The target is a probable chemoreceptor glutamine deamidase, CheD, from the bacterium Fluviispira. Enzymes of this family convert particular glutamines on the receptors that bacteria use for chemotaxis. The binder is a minibinder of 91 residues, and its two long helices do most of the contacting.

Target sequence: MKSFFLYPGHAYVTNEPTTISTVLGSCVAVALFCPDKKIGGLNHFLLPRPLEENDSSLKYGCNAIHFLLNKLREELKGETCKIEAKFYGGGNIIGANIFKESVGELNIEMAFMELEKLKIPVIDFNVGGNLSRRIKFITNTFEVFHEFVG
Starting binder sequence: NAIEIYEEKMRIMIGFIDKMLALIEEKFKNINESESDDEFEKTLEEREKVVLFEDKLVAKMHQAVQEIPDPEDAKEEMRELFEEFKKFISQ

Folding the sequences together gives this model.
Amino acid sequence: MKSFFLYPGHAYVTNEPTTISTVLGSCVAVALFCPDKKIGGLNHFLLPRPLEENDSSLKYGCNAIHFLLNKLREELKGETCKIEAKFYGGGNIIGANIFKESVGELNIEMAFMELEKLKIPVIDFNVGGNLSRRIKFITNTFEVFHEFVG
Amino acid sequence: NAIEIYEEKMRIMIGFIDKMLALIEEKFKNINESESDDEFEKTLEEREKVVLFEDKLVAKMHQAVQEIPDPEDAKEEMRELFEEFKKFISQ
Repeated sequence: MKSFFLYPGHAYVTNEPTTISTVLGSCVAVALFCPDKKIGGLNHFLLPRPLEENDSSLKYGCNAIHFLLNKLREELKGETCKIEAKFYGGGNIIGANIFKESVGELNIEMAFMELEKLKIPVIDFNVGGNLSRRIKFITNTFEVFHEFVG
Repeated sequence: NAIEIYEEKMRIMIGFIDKMLALIEEKFKNINESESDDEFEKTLEEREKVVLFEDKLVAKMHQAVQEIPDPEDAKEEMRELFEEFKKFISQ
């Protein structure tokens, strides 16, 4: 099986069985999957939204989730598929102010809201806490393995 | 203003870190796994360290701009973060 490391601010979709891995502190990775075709992809975003309205960087979750969905649909070549989601990360790794949400919490909230707007069911998640995560996503089975760092 | 300083420093620091990650990816292309298992493991550790540093730096910068109400305190935090960045890249 192929291995692929997903860097921050990137997204990857493939029709070949692949283990996509990444590492997350306050960042979030969203996996999208088509069960009928066994095709999936993963993104890795750092912040929920840009400060500038015209910034389309995939470092921002609002852009990254839509980009990942579009790439998955391109790989499906116009075929309809009921897409499912999982997502991981969003830890509070820097000791945010207790009266304000952490960047991790903001990323988690944005992911839930955006996937709800897109009507994509979230069938699993592992989010929050105070530790970073290593994750591995198996593109053709939708399995996600995660372990805490440190 | 604090937003403009934030955007400039973010672009510079993240751009440099992204270049570091590109060089790390280049290292993987050149490693002979049968002869340099230790170098492969060290490169994996380096990649994780750099990815998590970028993650932490971005989160701290966002919090400094969005959550510190006094502009001078926010600027001071941004200066401290830039010093932390400079230390990290000089290793």

Which part of the target does the binder cover? The site mixes greasy and polar ground. Phe5, Tyr7, Pro8, Val23 and Leu24 offer hydrophobic surface, a loop at Gly25, Ser26 and Cys27 exposes polar backbone, and Leu46, Leu47, Leu51, Ile93, Ile94 and Val103 lie around them. Charge comes from Glu52, Lys59, Lys100 and Arg134. The binder's first helix runs past Tyr7, Leu51 and Lys59, while its second crosses the strands and the loop. Everything below, structures and outcomes alike, is computed: these are predicted changes in binding, and nobody has measured them. Each mutant is built on the best design so far, which at first is the starting binder.

The first mutant carries E7Q and V51I. Is their joint effect on predicted affinity positive, negative, or null? Null, most likely, so the best design so far stays as it is. Binder Glu7, on the first helix, lies against target Glu52, a neighbor of like charge; Gln7 rests on Leu51 instead. Ile51, on the second helix, keeps Val51's contacts with Phe5 and Pro8. Both mutations are modest in size, which probably helps the site tolerate them.

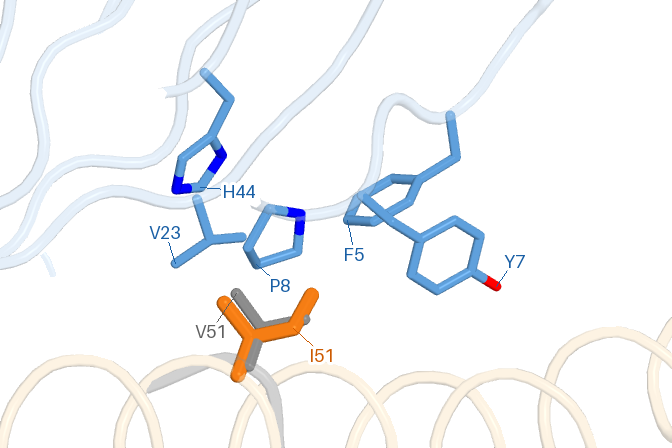
V51I in close-up, with the old side chain gray, the new one orange, and the target's Phe5, Tyr7, Pro8, Val23 and His44 blue. Dashes in these pictures mark polar contacts in a single prediction; the text counts only contacts that most of the models share.

Now take D18Q alone, on the first helix. Rate it as positive, negative, or null for predicted affinity. Negative, most likely, by a plain margin, and it is not kept. Asp18 forms a salt bridge with target Lys59, whereas Gln18 makes no steady contact with the target. The likely reason is charge: a neutral side chain cannot pair with the lysine in the same way.

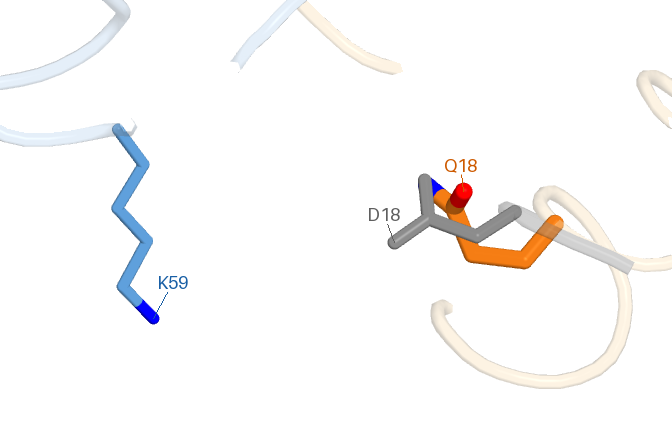
D18Q in close-up, beside the target's Lys59.

The next mutant joins E54Q and E67D, both on the second helix. If it isn't too much trouble, could you say whether the pair is likely to hurt the interaction with the target? Yes, the model expects a large loss, and the pair is dropped. In the best design so far, Glu54 sits against target Leu46 and Glu67 against Lys100. The mutant's placement on the target is too uncertain to read new contacts from, so neither the cause nor the mutation responsible can be settled.

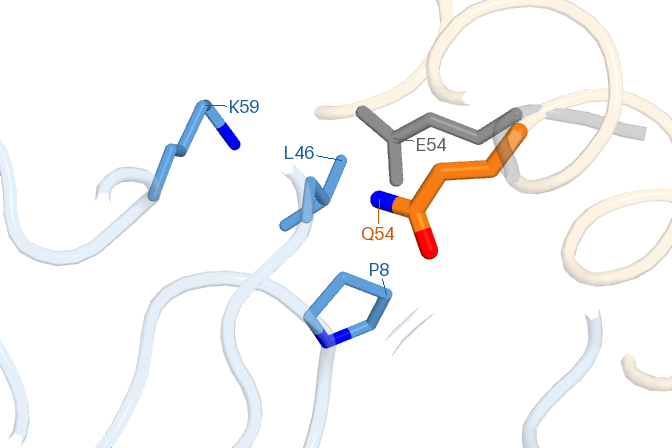
E54Q laid onto the earlier design's pose, near the target's Pro8, Leu46 and Lys59.

True or false: E48Q makes the binder a weaker predicted binder of the target. True, and much weaker, so Glu48 stays. This second-helix residue touches target Val23 and forms a salt bridge with Arg134. Gln48 keeps Val23 and reaches Val149, but loses Arg134. The loss of a negative charge facing an arginine is the probable reason.

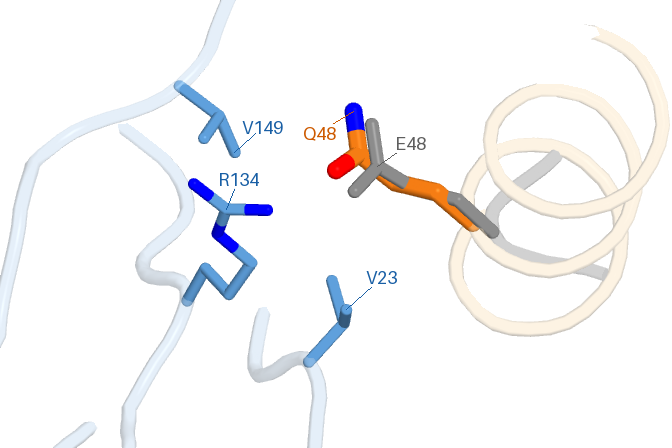
E48Q in close-up, with the target's Val23, Arg134 and Val149.

Is the effect of L52M on predicted affinity positive, negative, or null? Negative, and large; Leu52 stays. On the second helix, Leu52 lies against target Val23 and Ser132, while Met52 keeps only Val23. Both side chains are hydrophobic, so greasiness alone does not seem to be enough here; the longer, differently shaped methionine may simply fit less well.

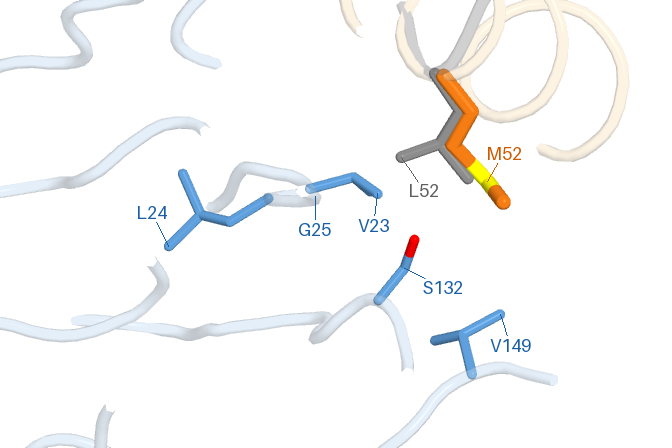
L52M in close-up, with the target's Val23, Leu24, Gly25, Ser132 and Val149.

Another mutant pairs E25D on the first helix with E67Q on the second. Rate the pair as positive, negative, or null for predicted affinity. Negative, most likely, and strongly so; neither is kept. Asp25 still hydrogen-bonds to target Tyr7 and lies against it, as Glu25 did. Glu67 rests on Lys100, but Gln67 only grazes Asn97. A new salt bridge from binder Arg11 to Glu52 does not rescue the mutant. Weaker contact at 67 may contribute, though the pair leaves the blame unassigned.

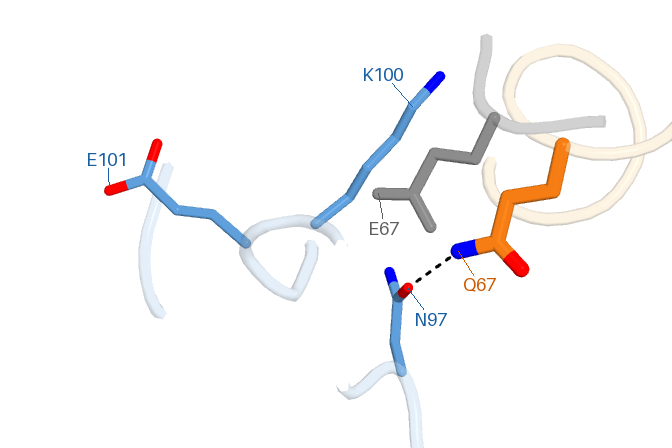
E67Q in close-up, with the target's Asn97, Lys100 and Glu101.

What about V51Y with D55V, one turn apart on the second helix? If it isn't too much trouble, could you say whether they are likely to hurt the interaction? Yes, badly, by prediction, and both are discarded. Tyr51 keeps Phe5 and Pro8 and adds Tyr7. Asp55 had hydrogen-bonded to Ser26 and to the backbone of Gly25, Ser26 and Cys27; Val55 only touches Gly25, and the whole pose shifts. Valine's side chain cannot hydrogen-bond, a likely part of the loss, but the bulkier Tyr51 may share in it.

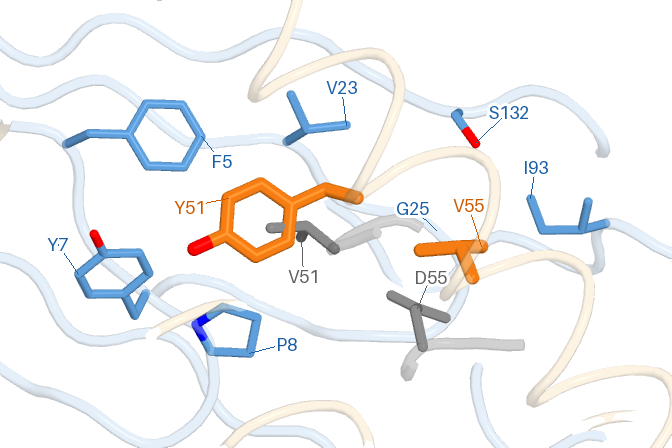
V51Y and D55V in close-up, with the target's Phe5, Tyr7, Pro8, Val23, Gly25, Ile93 and Ser132.

True or false: M10I with K60D makes a weaker predicted binder of the target. False; binding barely shifts, and the best design so far is unchanged. On the first helix, Met10 only brushes target Leu47, and Ile10 finds no steady contact. On the second, Asp60 still lies against Ile94, as Lys60 did. With little contact at 10 and the neighbor at 60 retained, a flat result is unsurprising.

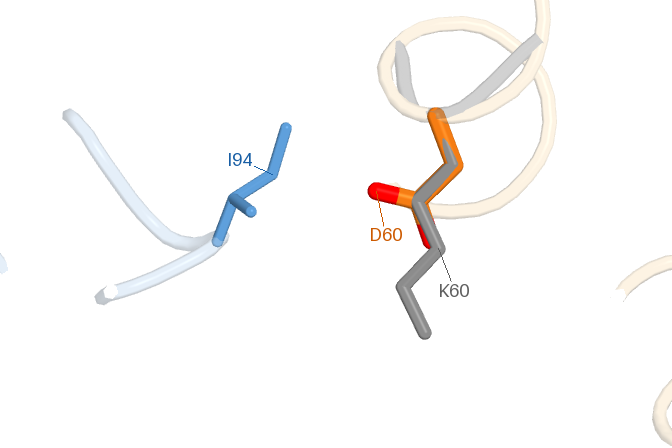
K60D in close-up, beside the target's Ile94.

The next mutant combines E33D, in the loop between the helices, with A59S on the second helix. Is their effect on predicted affinity positive, negative, or null? Positive, by a plain margin, so both mutations are carried forward. Neither Glu33 nor Asp33 holds a steady target contact here. Ala59 sits against Val103; Ser59 keeps that, adds Ile94 and hydrogen-bonds to Ser26. The new polar contact is a possible reason, but the mutations came together, so neither can claim the gain.

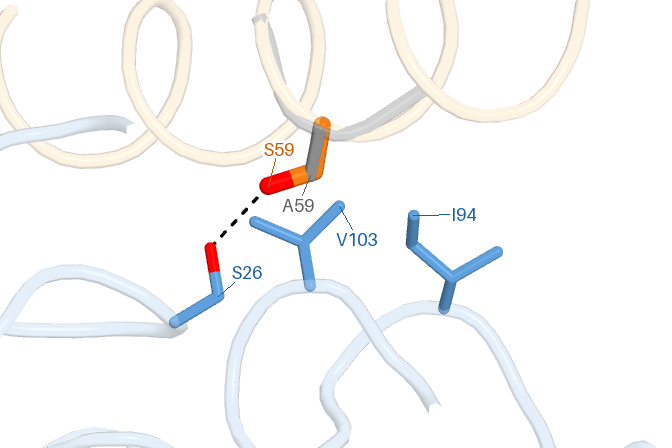
A59S in close-up, with the target's Ser26, Ile94 and Val103.

K60L now goes onto that improved binder. Rate it as positive, negative, or null for predicted affinity. Negative, most likely, with a large drop, so Lys60 remains. Leu60 touches target Ile94 just as Lys60 does, so this contact does not explain the result. Nearby losses, Tyr6 from Leu51 and Ile14 from Lys59, also appeared in the harmless mutant with K60D, so they explain little either.

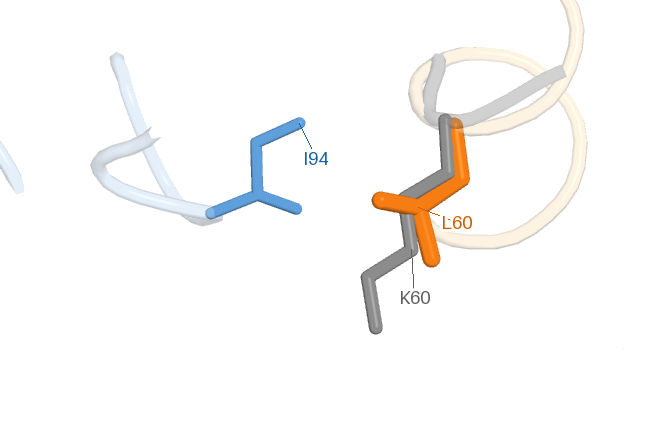
K60L in close-up, beside the target's Ile94.

Consider E7D and E25D, both shortening an acid on the first helix. If it isn't too much trouble, could you say whether they are likely to hurt the interaction? Yes, severely, according to the model, and both are dropped. Asp7 moves onto target Leu51 while staying near the like charge of Glu52. Asp25 still touches Tyr7 but loses Glu25's hydrogen bond to it. The shorter side chain may reach less well, though the two effects cannot be separated.

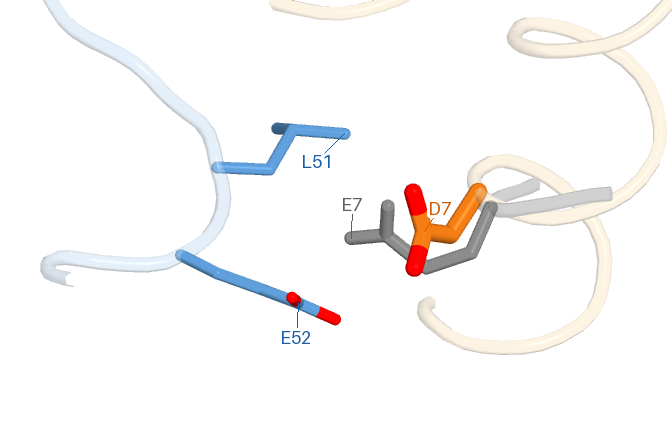
E7D, with the old binder laid onto the new pose, near the target's Leu51 and Glu52.

True or false: L52A with K60S makes a weaker predicted binder of the target. True, and by a wide margin; both are rejected. Leu52 had covered Val23 and Ser132, and Lys60 had lain on Ile94. The mutant has no reliable pose, so its new contacts are unknown. Alanine's much smaller hydrophobic surface is a reasonable suspect, but K60S may matter too.

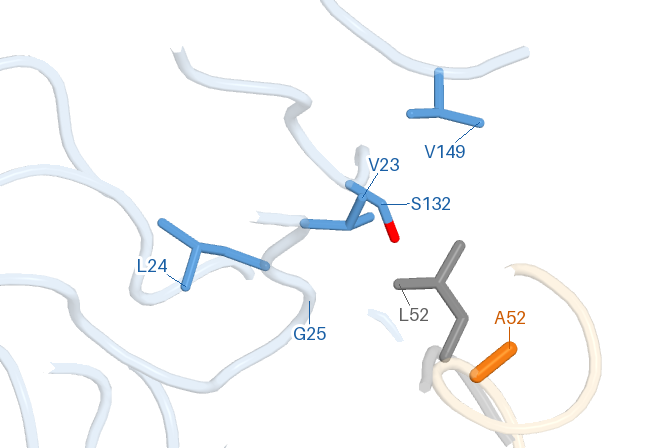
L52A laid onto the earlier design's pose, near the target's Val23, Leu24, Gly25, Ser132 and Val149.

Position 55 returns, now with D55E. Is the effect on predicted affinity positive, negative, or null? Negative, and large, so Asp55 stays in place. Glu55 still hydrogen-bonds to the backbone of target Gly25 and gains His44 and Leu24, but it gives up the hydrogen bonds at Ser26 and Cys27. The charge is the same and the side chain longer, so the extra length probably disturbs the fit to the loop.

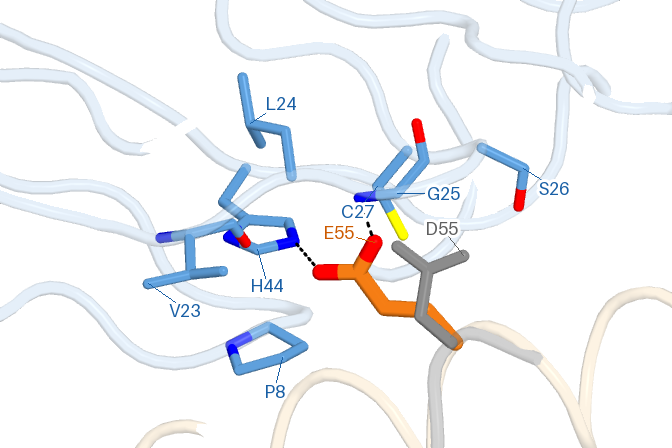
D55E in close-up, with the target's Pro8, Val23, Leu24, Gly25, Ser26, Cys27 and His44.

And D55Q, as long as glutamate but neutral? Rate it as positive, negative, or null for predicted affinity. Positive, most likely, by a plain margin, and it is carried forward. Gln55 hydrogen-bonds to the backbone of target Val23, Gly25, Ser26 and Cys27, and lies against Leu24, Gly25 and Cys27. The pose also shifts, bringing binder Met10 and Ile14 to Leu51, and Met13 to Leu47. Since glutamate of similar size fared badly, losing the charge seems to be what lets the longer side chain work.

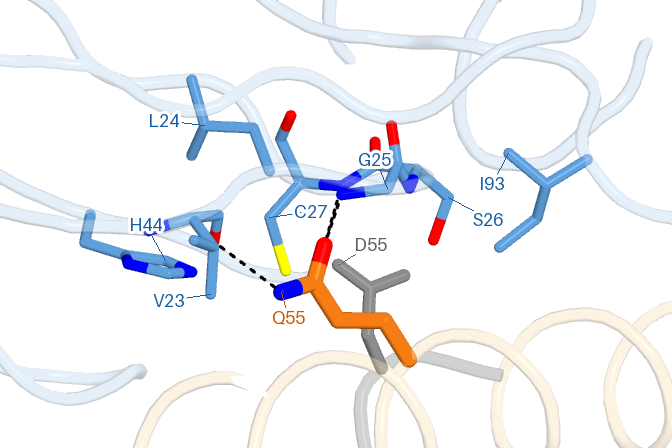
D55Q in close-up, with the target's Val23, Leu24, Gly25, Ser26, Cys27, His44 and Ile93.

Next come E7A on the first helix and F40V on the second. If it isn't too much trouble, could you say whether the pair is likely to hurt the interaction? Yes, plainly, by prediction, and the best design so far stands. Residue 7 only grazes target Leu51 before and after. Phe40 lies against Ser3, Phe4 and Phe5, while Val40 holds nothing steady, and binder Asp33 loses its contacts with Phe4 and the Phe5 backbone. Losing a large aromatic side chain is the likelier cause, though E7A came along with it.

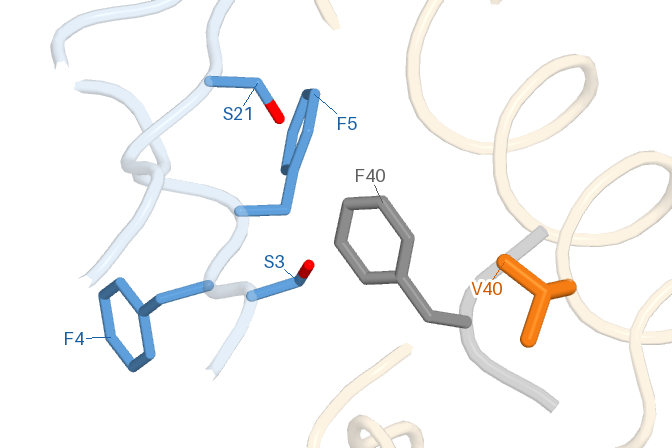
F40V in close-up, with the target's Ser3, Phe4, Phe5 and Ser21.

True or false: K60R makes the binder a weaker predicted binder of the target. False; its binding barely shifts, and Lys60 is kept. Arg60 lies against target Ile94 as lysine did. Both are long and positively charged, which fits a neutral result.

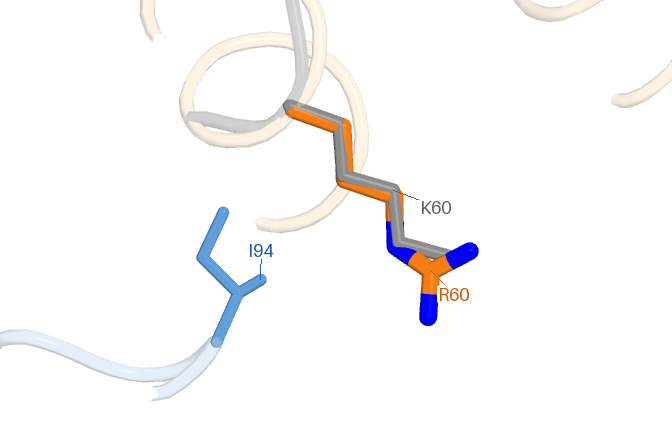
K60R in close-up, beside the target's Ile94.

Finally, S59A puts back the original alanine. Is the effect on predicted affinity positive, negative, or null? Null, most likely, so Ser59 stays. Ala59 keeps target Ile94 but loses the hydrogen bond to Ser26. In this setting that bond seems to add little, so the earlier gain, made together with E33D, cannot simply be credited to the serine.

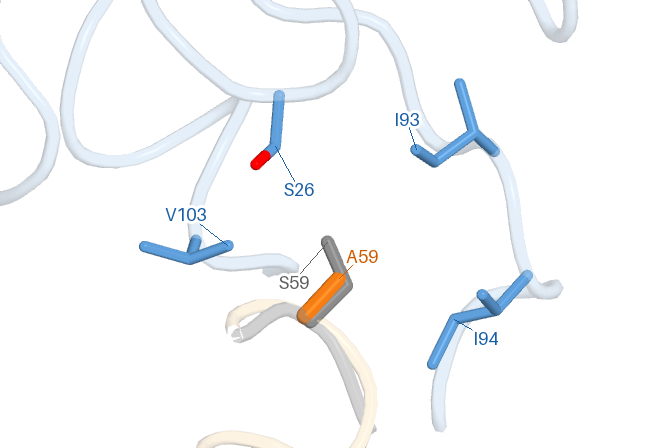
S59A in close-up, with the target's Ser26, Ile93, Ile94 and Val103.

The overall best is therefore the starting binder with E33D, A59S and D55Q, predicted to bind far better than the start.

Final binder sequence: NAIEIYEEKMRIMIGFIDKMLALIEEKFKNINDSESDDEFEKTLEEREKVVLFEQKLVSKMHQAVQEIPDPEDAKEEMRELFEEFKKFISQ

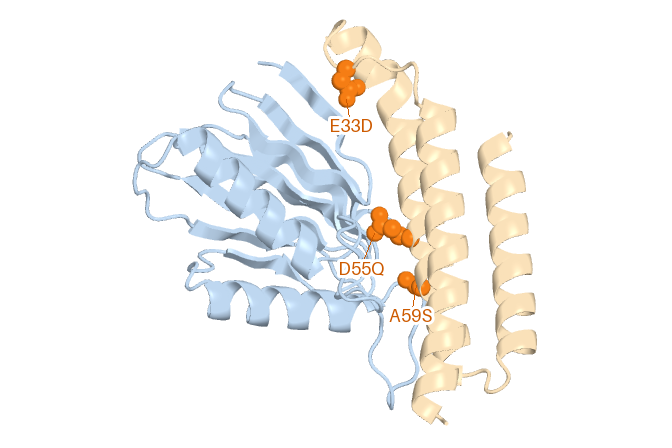
The whole final complex, with the target pale blue, the binder pale orange, and the side chains that differ from the start shown as orange spheres.

So what does this target want from a binder? The predictions favor a second helix that carries most of the interface. At 55, facing the Gly25 to Cys27 loop, they favor a neutral side chain that can hydrogen-bond to backbone, glutamine above all; aspartate is workable, glutamate is poor, and valine failed alongside V51Y. At 48, keep a negative charge for Arg134. At 52, keep leucine against Val23 and Ser132: methionine did badly alone, and alanine did badly with K60S.

On the first helix, aspartate at 18 pairs with Lys59 and is worth keeping. Glutamate at 25 looks safest beside Tyr7, although E25D was only tried with other mutations. Phenylalanine at 40 probably matters for the patch from Ser3 to Phe5, with the same caution.

Some positions are more forgiving. Isoleucine at 51 and glutamine at 7 passed together, and alanine and serine are interchangeable at 59 in the final setting. At 60, lysine and arginine are equivalent, aspartate passed with M10I, and leucine is best avoided, for reasons the contacts do not show. Changes at 54 and 67 came only in losing pairs, so leaving both glutamates alone is the cautious choice.